# A nanobody against a PRD domain-containing protein

An arginine near the start of the target chain stood out in this binding site. In the starting model, an aspartate and tyrosines from the nanobody (VHH) converged on it, while the helices around it presented methionines and other nonpolar side chains. The target was a PRD domain-containing protein from Pasteurellaceae, possibly a single domain of it. All structures and binding effects described here were computed by structure prediction, and none was measured.

Target sequence: MQRFEILYQAKMIDKPVLHLISQLRQQLLQSGIDCKMSQVEMLLTHLAMALMRIRQNNIETVGLDAQSMQEIQSSEVYPQLLAYHHNMLALIQAEFPDLVIPESENSYLIANWYSLSLIRADCFKPIVLS

Starting nanobody: QVQLVESGGGLVQAGGSLRLSCAASGYLGNILDIGWYRQAPGKERELVAGIILAVGKAYYADSVKGRFTISRDNAKNTVYLQMNSLKPEDTAVYYCAATDRTAPATDYWGQGTQVTVSS

Structure prediction before any mutation:
Amino acid sequence: MQRFEILYQAKMIDKPVLHLISQLRQQLLQSGIDCKMSQVEMLLTHLAMALMRIRQNNIETVGLDAQSMQEIQSSEVYPQLLAYHHNMLALIQAEFPDLVIPESENSYLIANWYSLSLIRADCFKPIVLS
Amino acid sequence: QVQLVESGGGLVQAGGSLRLSCAASGYLGNILDIGWYRQAPGKERELVAGIILAVGKAYYADSVKGRFTISRDNAKNTVYLQMNSLKPEDTAVYYCAATDRTAPATDYWGQGTQVTVSS
Repeated sequence: MQRFEILYQAKMIDKPVLHLISQLRQQLLQSGIDCKMSQVEMLLTHLAMALMRIRQNNIETVGLDAQSMQEIQSSEVYPQLLAYHHNMLALIQAEFPDLVIPESENSYLIANWYSLSLIRADCFKPIVLS
Repeated sequence: QVQLVESGGGLVQAGGSLRLSCAASGYLGNILDIGWYRQAPGKERELVAGIILAVGKAYYADSVKGRFTISRDNAKNTVYLQMNSLKPEDTAVYYCAATDRTAPATDYWGQGTQVTVSS
């Protein structure tokens, strides 16, 4: 969390984004995903930057290319990775009820989950909320 | 595109010191931070330390706080990791990485440099 606290103090992310990153990080730990993993740190960083872009109306209009999306969608882990992605979208919706995630940005967020799956496919167990 | 080259690894006795260098080249304008990661045999690659380029502030893993210092020489586009009071558990391949803050999100990695701390 120290990285994200520095980003917040530098005004590169705001408090709602910091809170959402903290919640997702905690849920990943409860699911057995070690948040010291470089891929988890990078996934959380890219999420934080994407949320700031979307909320500042600096949205990327070009998403992930069709071949890359086909590779991800055809992967054996895709159903499990989608479950994690949808839970993340639920956290985003809870924090930002009126925010619309453009498909271009959504495709990059999915790609970040896919990158994590390439290291440890067994990370994608069902998320347990308590 | 960004390229990262690590150097300064080697064999050192416990309690000793090493200084790692990460030379960055290419366009750095979209880079959020540059950091050091390490991977011991049979373990996951983990964060060691990093520096946020826009503000020059550093962050550290708890296991290295007080022993390791990250710094940057802006004139040379080089990030350093000064490692003091080295322990055998610090033995790993150390990687430099840069996080691109733009979309598509892209991370850049160096080739790694071996650090071995003998007892």

Residues were numbered sequentially along each chain, without an antibody numbering scheme. The arginine was target R3, and its partners were binder D33, Y37 and Y59. CDR2 lay along target I6, L7 and A10, CDR3 reached toward target H46, R53 and Y108, and the framework covered target S38 and M42. At each step, a script changed the working design, the best one so far, and the variant was compared with it.

## Step 1: Y59→G

The sequence containing Y59→G was predicted to bind the target far more loosely. In CDR2, the tyrosine had rested against target Q2, R3 and I6 and formed a hydrogen bond with R3. The glycine variant could not be placed on the target with confidence, so its contacts were unknown. Removing the side chain presumably uncovered this patch and made the backbone more flexible. The starting sequence remained the working design.

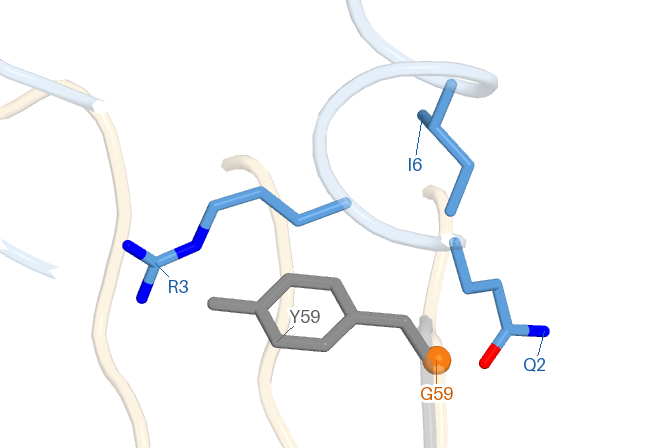
Y59→G overlaid on the earlier design's pose near target Q2, R3 and I6, with the old side chain gray, the new residue orange and target residues blue. These views use one predicted model apiece and draw its polar contacts as dashes; a bond that most other predictions lack is treated as absent in the text.

## Step 2: A103→R

With A103→R, the binder likely ranked above the working design. The CDR3 alanine had touched target E60 and Y108, whereas the arginine only grazed target H46 and R53. Neighboring binder P104 gained contact with target R53 and E60, and framework R45 added a hydrogen bond to target S38. The arginine formed no salt bridge, so the benefit may have come from a resettling of the loop. The change was carried forward.

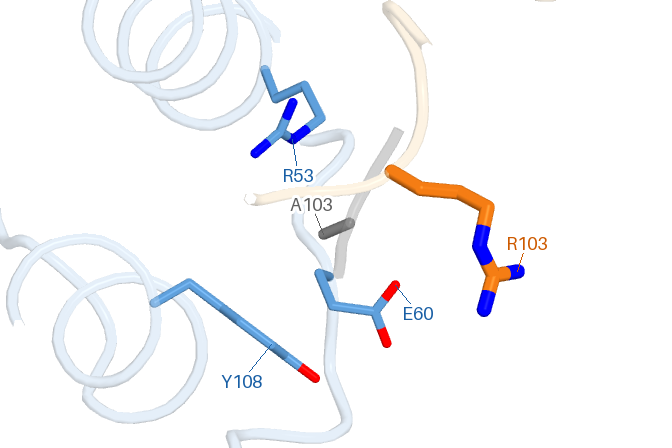
A103→R with target R53, E60 and Y108.

## Step 3: I52→L/V55→L/R103→S

The I52→L/V55→L/R103→S variant was predicted to bind much worse. In CDR2, I52 had fitted against target I6 and L7, but leucine only brushed L7, A10 and M12. Binder L55 kept the valine's contact with target A10, and S103 lay at the fringe of target H46.

New hydrogen bonds appeared, from binder T99 to target R3 and from the backbone of binder P104 to target H46 and N112. However, P104 left target R53, and binder A105 lost its backbone hydrogen bond to H46. Poorer packing at position 52 and a shifted CDR3 were both plausible causes, and this step could not separate them. None of the changes was kept.

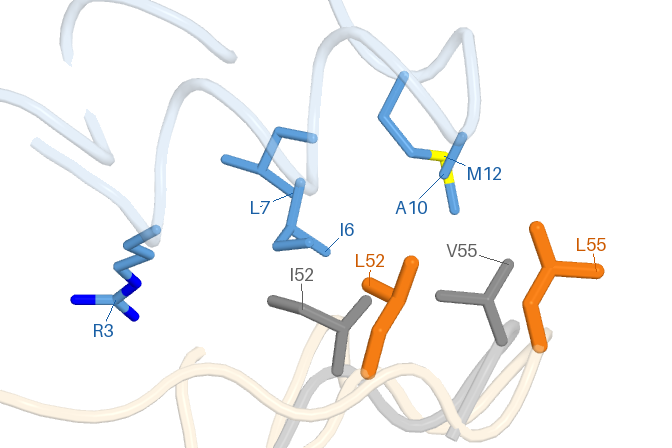
I52→L and V55→L with target R3, I6, L7, A10 and M12.

## Step 4: T99→I

T99→I was favorable for predicted binding. The CDR3 threonine had made only glancing contact with target M42, T45 and H46, while isoleucine settled against M42 and T45. Both residues branch at the β-carbon, but isoleucine is longer and lacks the hydroxyl. It probably filled the space beside the methionine and the target threonine's methyl group more fully. I99 joined the working design.

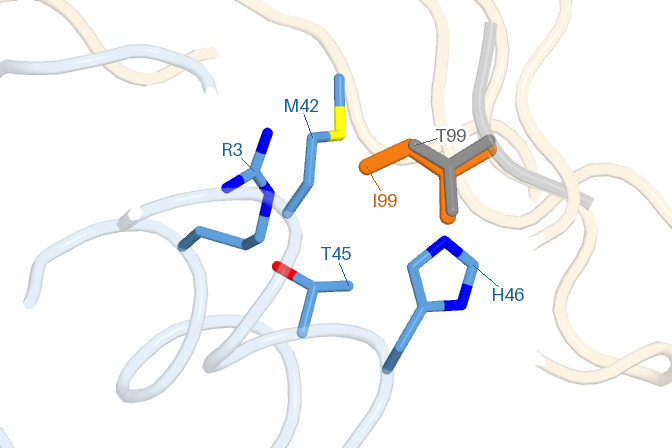
T99→I with target R3, M42, T45 and H46.

## Step 5: I52→W/K57→Y/A58→E

The sequence containing I52→W/K57→Y/A58→E was expected to bind far more loosely. All of these CDR2 positions had bordered target I6: I52 and K57 closely, A58 only marginally. I52 had also met target L7. The variant yielded no reliable binding arrangement, leaving no new contacts to interpret. Large rings may have crowded the helix face, or the added charge may have been unwelcome, but no single change could be blamed. The working design stayed as it was.

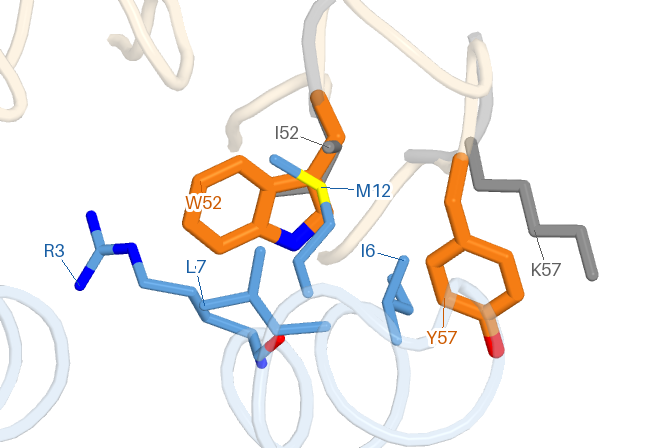
I52→W and K57→Y overlaid on the earlier design's pose, with target R3, I6, L7 and M12.

## Step 6: K57→T/Y59→F/T102→Y

With K57→T/Y59→F/T102→Y, the binder was predicted to outrank the working design. Threonine preserved the lysine's contact with target I6. Phenylalanine covered target Q2, R3 and I6 as tyrosine had, though without the hydrogen bond to R3. Set beside the glycine result, this suggested that the ring mattered more than its hydroxyl.

In CDR3, T102 had scarcely reached target R53, whereas Y102 formed a backbone hydrogen bond with it. Binder R101 moved from target M49 to M12, and binder D107 lost some packing against target H46. The gain belonged to the changes as a group, and all were carried forward.

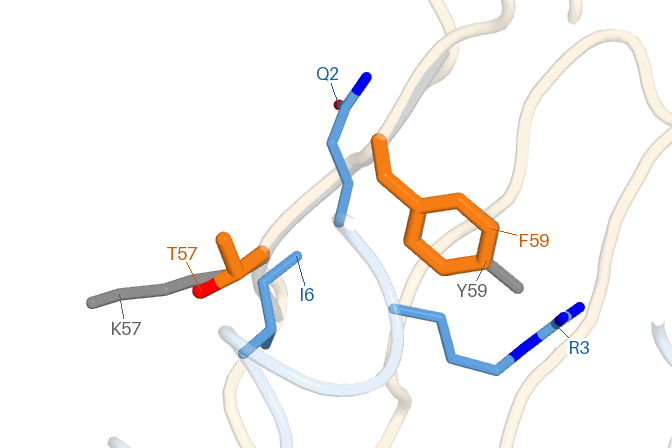
Y59→F and K57→T with target Q2, R3 and I6.

## Step 7: R101→L

The R101→L variant bound much worse in the prediction. The CDR3 arginine had lain against target M12, while leucine met target M49 instead. Binder A54 also lost M12, and binder P104 lost target R53. A salt bridge gained between framework E44 and target R120 did not compensate. Although leucine generally suits a methionine surface, the longer, charged arginine may have been needed to hold the loops in position. R101 was retained.

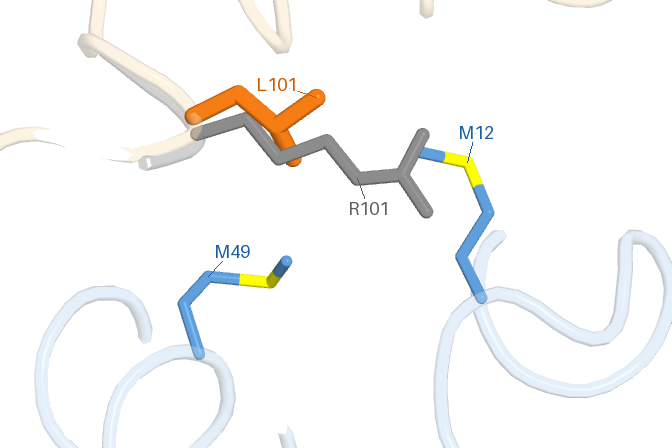
R101→L with target M12 and M49.

## Step 8: R101→W/A105→L/D107→L

R101→W/A105→L/D107→L was strongly unfavorable for modelled binding. Tryptophan, like leucine before it, contacted target M49 in place of M12. Binder A105 had touched target Y108 and made a backbone hydrogen bond to H46, but L105 lay against target M42, T45 and H46. Binder L107 kept the aspartate's contact with M42 and gave up its hydrogen bond to H46.

Binder R103 gained a hydrogen bond to the backbone of target N58 but pressed against the like-charged target R53. Elsewhere, binder E44, R45 and A54 lost packing with target R120, S38 and M12, respectively. Together, the changes appeared to trade polar anchors for hydrophobic bulk and unsettle the wider interface. They were discarded.

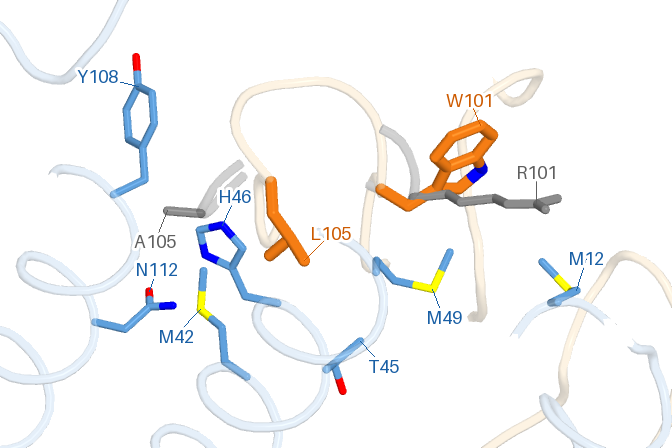
A105→L and R101→W with target M12, M42, T45, H46, M49, Y108 and N112.

## Step 9: I99→L

The sequence containing I99→L was computed to bind more loosely. Leucine met the same target residues as isoleucine, M42 and T45, so the contacts did not explain the loss. Since threonine had also fared worse than isoleucine, the position seemed to reward nonpolar bulk and β-branching together. I99 stayed.

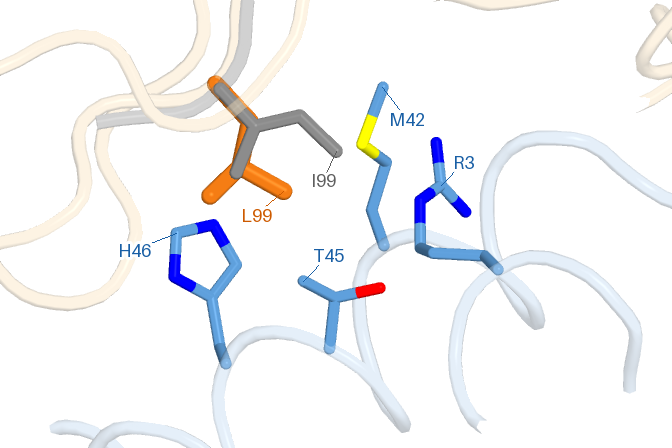
I99→L with target R3, M42, T45 and H46.

## Step 10: Y102→F

With Y102→F, the binder likely ranked alongside the working design. Both residues formed a backbone hydrogen bond with target R53, an interaction that did not involve the tyrosine hydroxyl. That group therefore appeared dispensable. With no predicted gain, Y102 was retained.

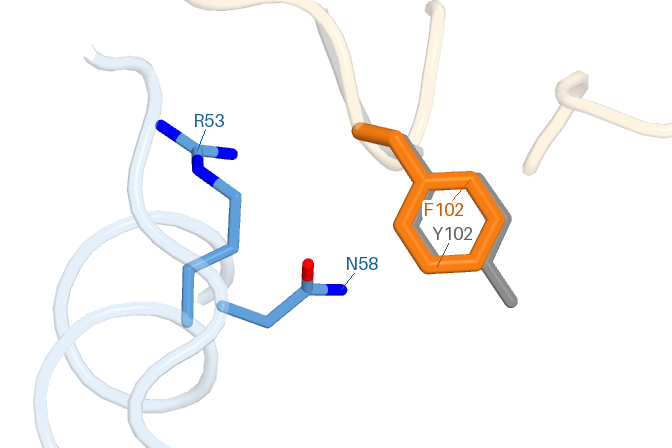
Y102→F with target R53 and N58.

## Step 11: T57→V

The T57→V variant was predicted to bind about as well. Valine, nearly the same shape as threonine, maintained the contact with target I6, although binder A54 slipped away from target M12. Exchanging a hydroxyl for a methyl group seemed to matter little at this CDR2 position, and T57 was kept.

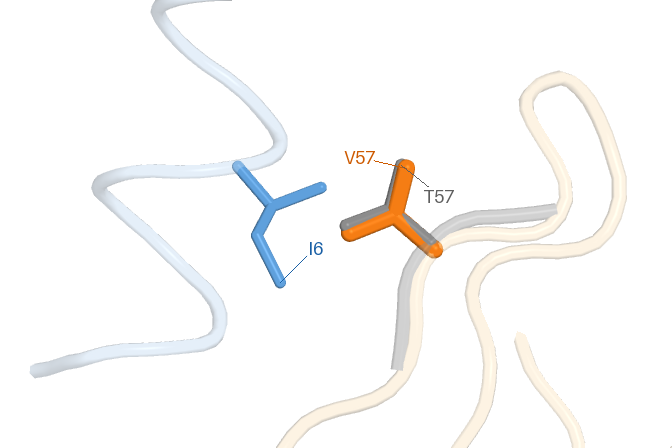
T57→V with target I6.

## Step 12: D107→N

D107→N was neutral for predicted binding. Asparagine preserved both the packing against target M42 and the hydrogen bond to target H46. Binder I99 and the backbone of T106 gained contacts with H46, while framework Y37 lost M42. The histidine apparently accepted an uncharged hydrogen-bond partner as readily as a charged one. D107 remained in the working design.

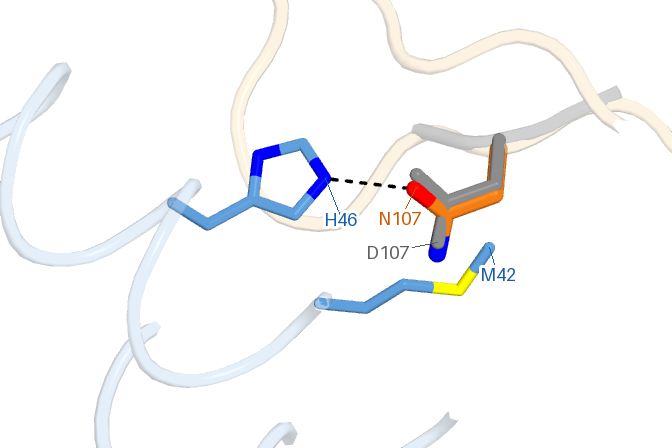
D107→N with target M42 and H46.

## Step 13: T57→W

The sequence containing T57→W was modelled as binding with essentially unchanged tightness. The indole extended beyond target I6 to Q9 and A10, but binder I52 and F59 both lost their hold on I6. The new surface may simply have offset what its neighbors surrendered. This tolerance for a large ring also made Y57 a less likely cause of the loss in step 5. The change was not adopted.

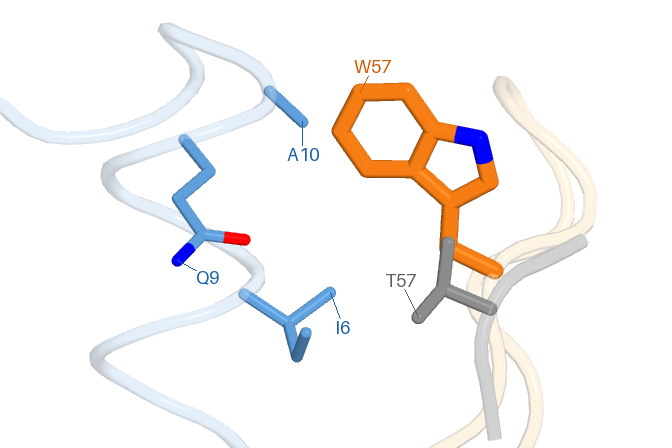
T57→W with target I6, Q9 and A10.

## Step 14: D33→W

With D33→W, the binder was expected to rank far below the working design. The CDR1 aspartate had formed a salt bridge with target R3, and tryptophan merely lay against that arginine. Framework E44 gained a salt bridge to target R120 but left M37, and framework R45 lost its packing and backbone-to-backbone hydrogen bond with target S38. An indole can stack on arginine, but it cannot balance the charge, and its bulk may have levered the framework away. D33 was retained.

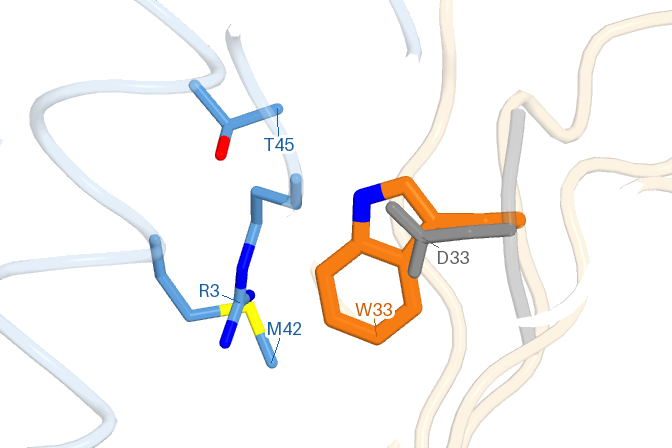
D33→W with target R3, M42 and T45.

## Step 15: D100→A

The D100→A variant was predicted to bind worse. Aspartate and alanine alike only skimmed target H46, so direct contact offered no explanation. The losses lay elsewhere: binder Y37 left target M42, A54 left M12, and I99 left T45. The aspartate may have helped shape CDR3 and thereby positioned other residues. D100 was kept.

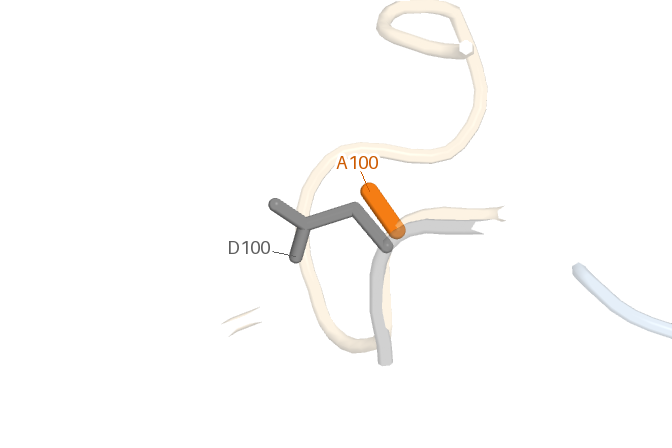
D100→A, with no target residue near enough to be drawn.

## The resulting design

The best design was the one reached in step 6, carrying K57→T/Y59→F/T99→I/T102→Y/A103→R. It was predicted to bind far better than the starting nanobody, and its interface was modelled with confidence.

Final nanobody: QVQLVESGGGLVQAGGSLRLSCAASGYLGNILDIGWYRQAPGKERELVAGIILAVGTAFYADSVKGRFTISRDNAKNTVYLQMNSLKPEDTAVYYCAAIDRYRPATDYWGQGTQVTVSS

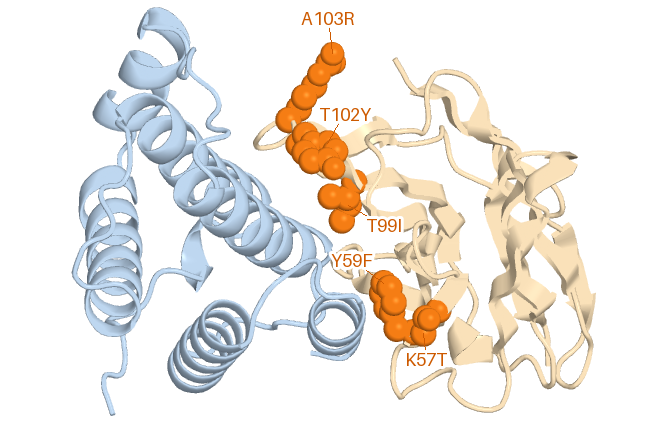
The whole final complex, with the target pale blue, the binder pale orange and side chains that differ from the start as orange spheres.

## What the target wanted from a binder

Around target R3, the predictions favored an acidic partner at binder position 33 and an aromatic ring at 59, for which phenylalanine sufficed. Along target I6 and L7, they supported keeping isoleucine at 52, although its replacements were tested only alongside other changes. Position 57 was permissive, accepting threonine, valine or tryptophan. Binder L32 and framework Y37, E44, R45, L47, Y60 and W109 also contributed contacts but were never varied.

In CDR3, the predictions favored isoleucine at 99 against target M42 and T45, aspartate at 100, and arginine at 101 and 103. Either tyrosine or phenylalanine served at 102, where the backbone met target R53, and either aspartate or asparagine served at 107 as a partner for target H46.

The models argued against stripping the side chain from 59, replacing the salt bridge to target R3 with bulk, crowding CDR2 with several larger residues at once, and exchanging the charged residues of CDR3 for hydrophobic ones. Added nonpolar surface showed a clear predicted benefit of its own only at position 99, where the side chain's shape appeared to match the target.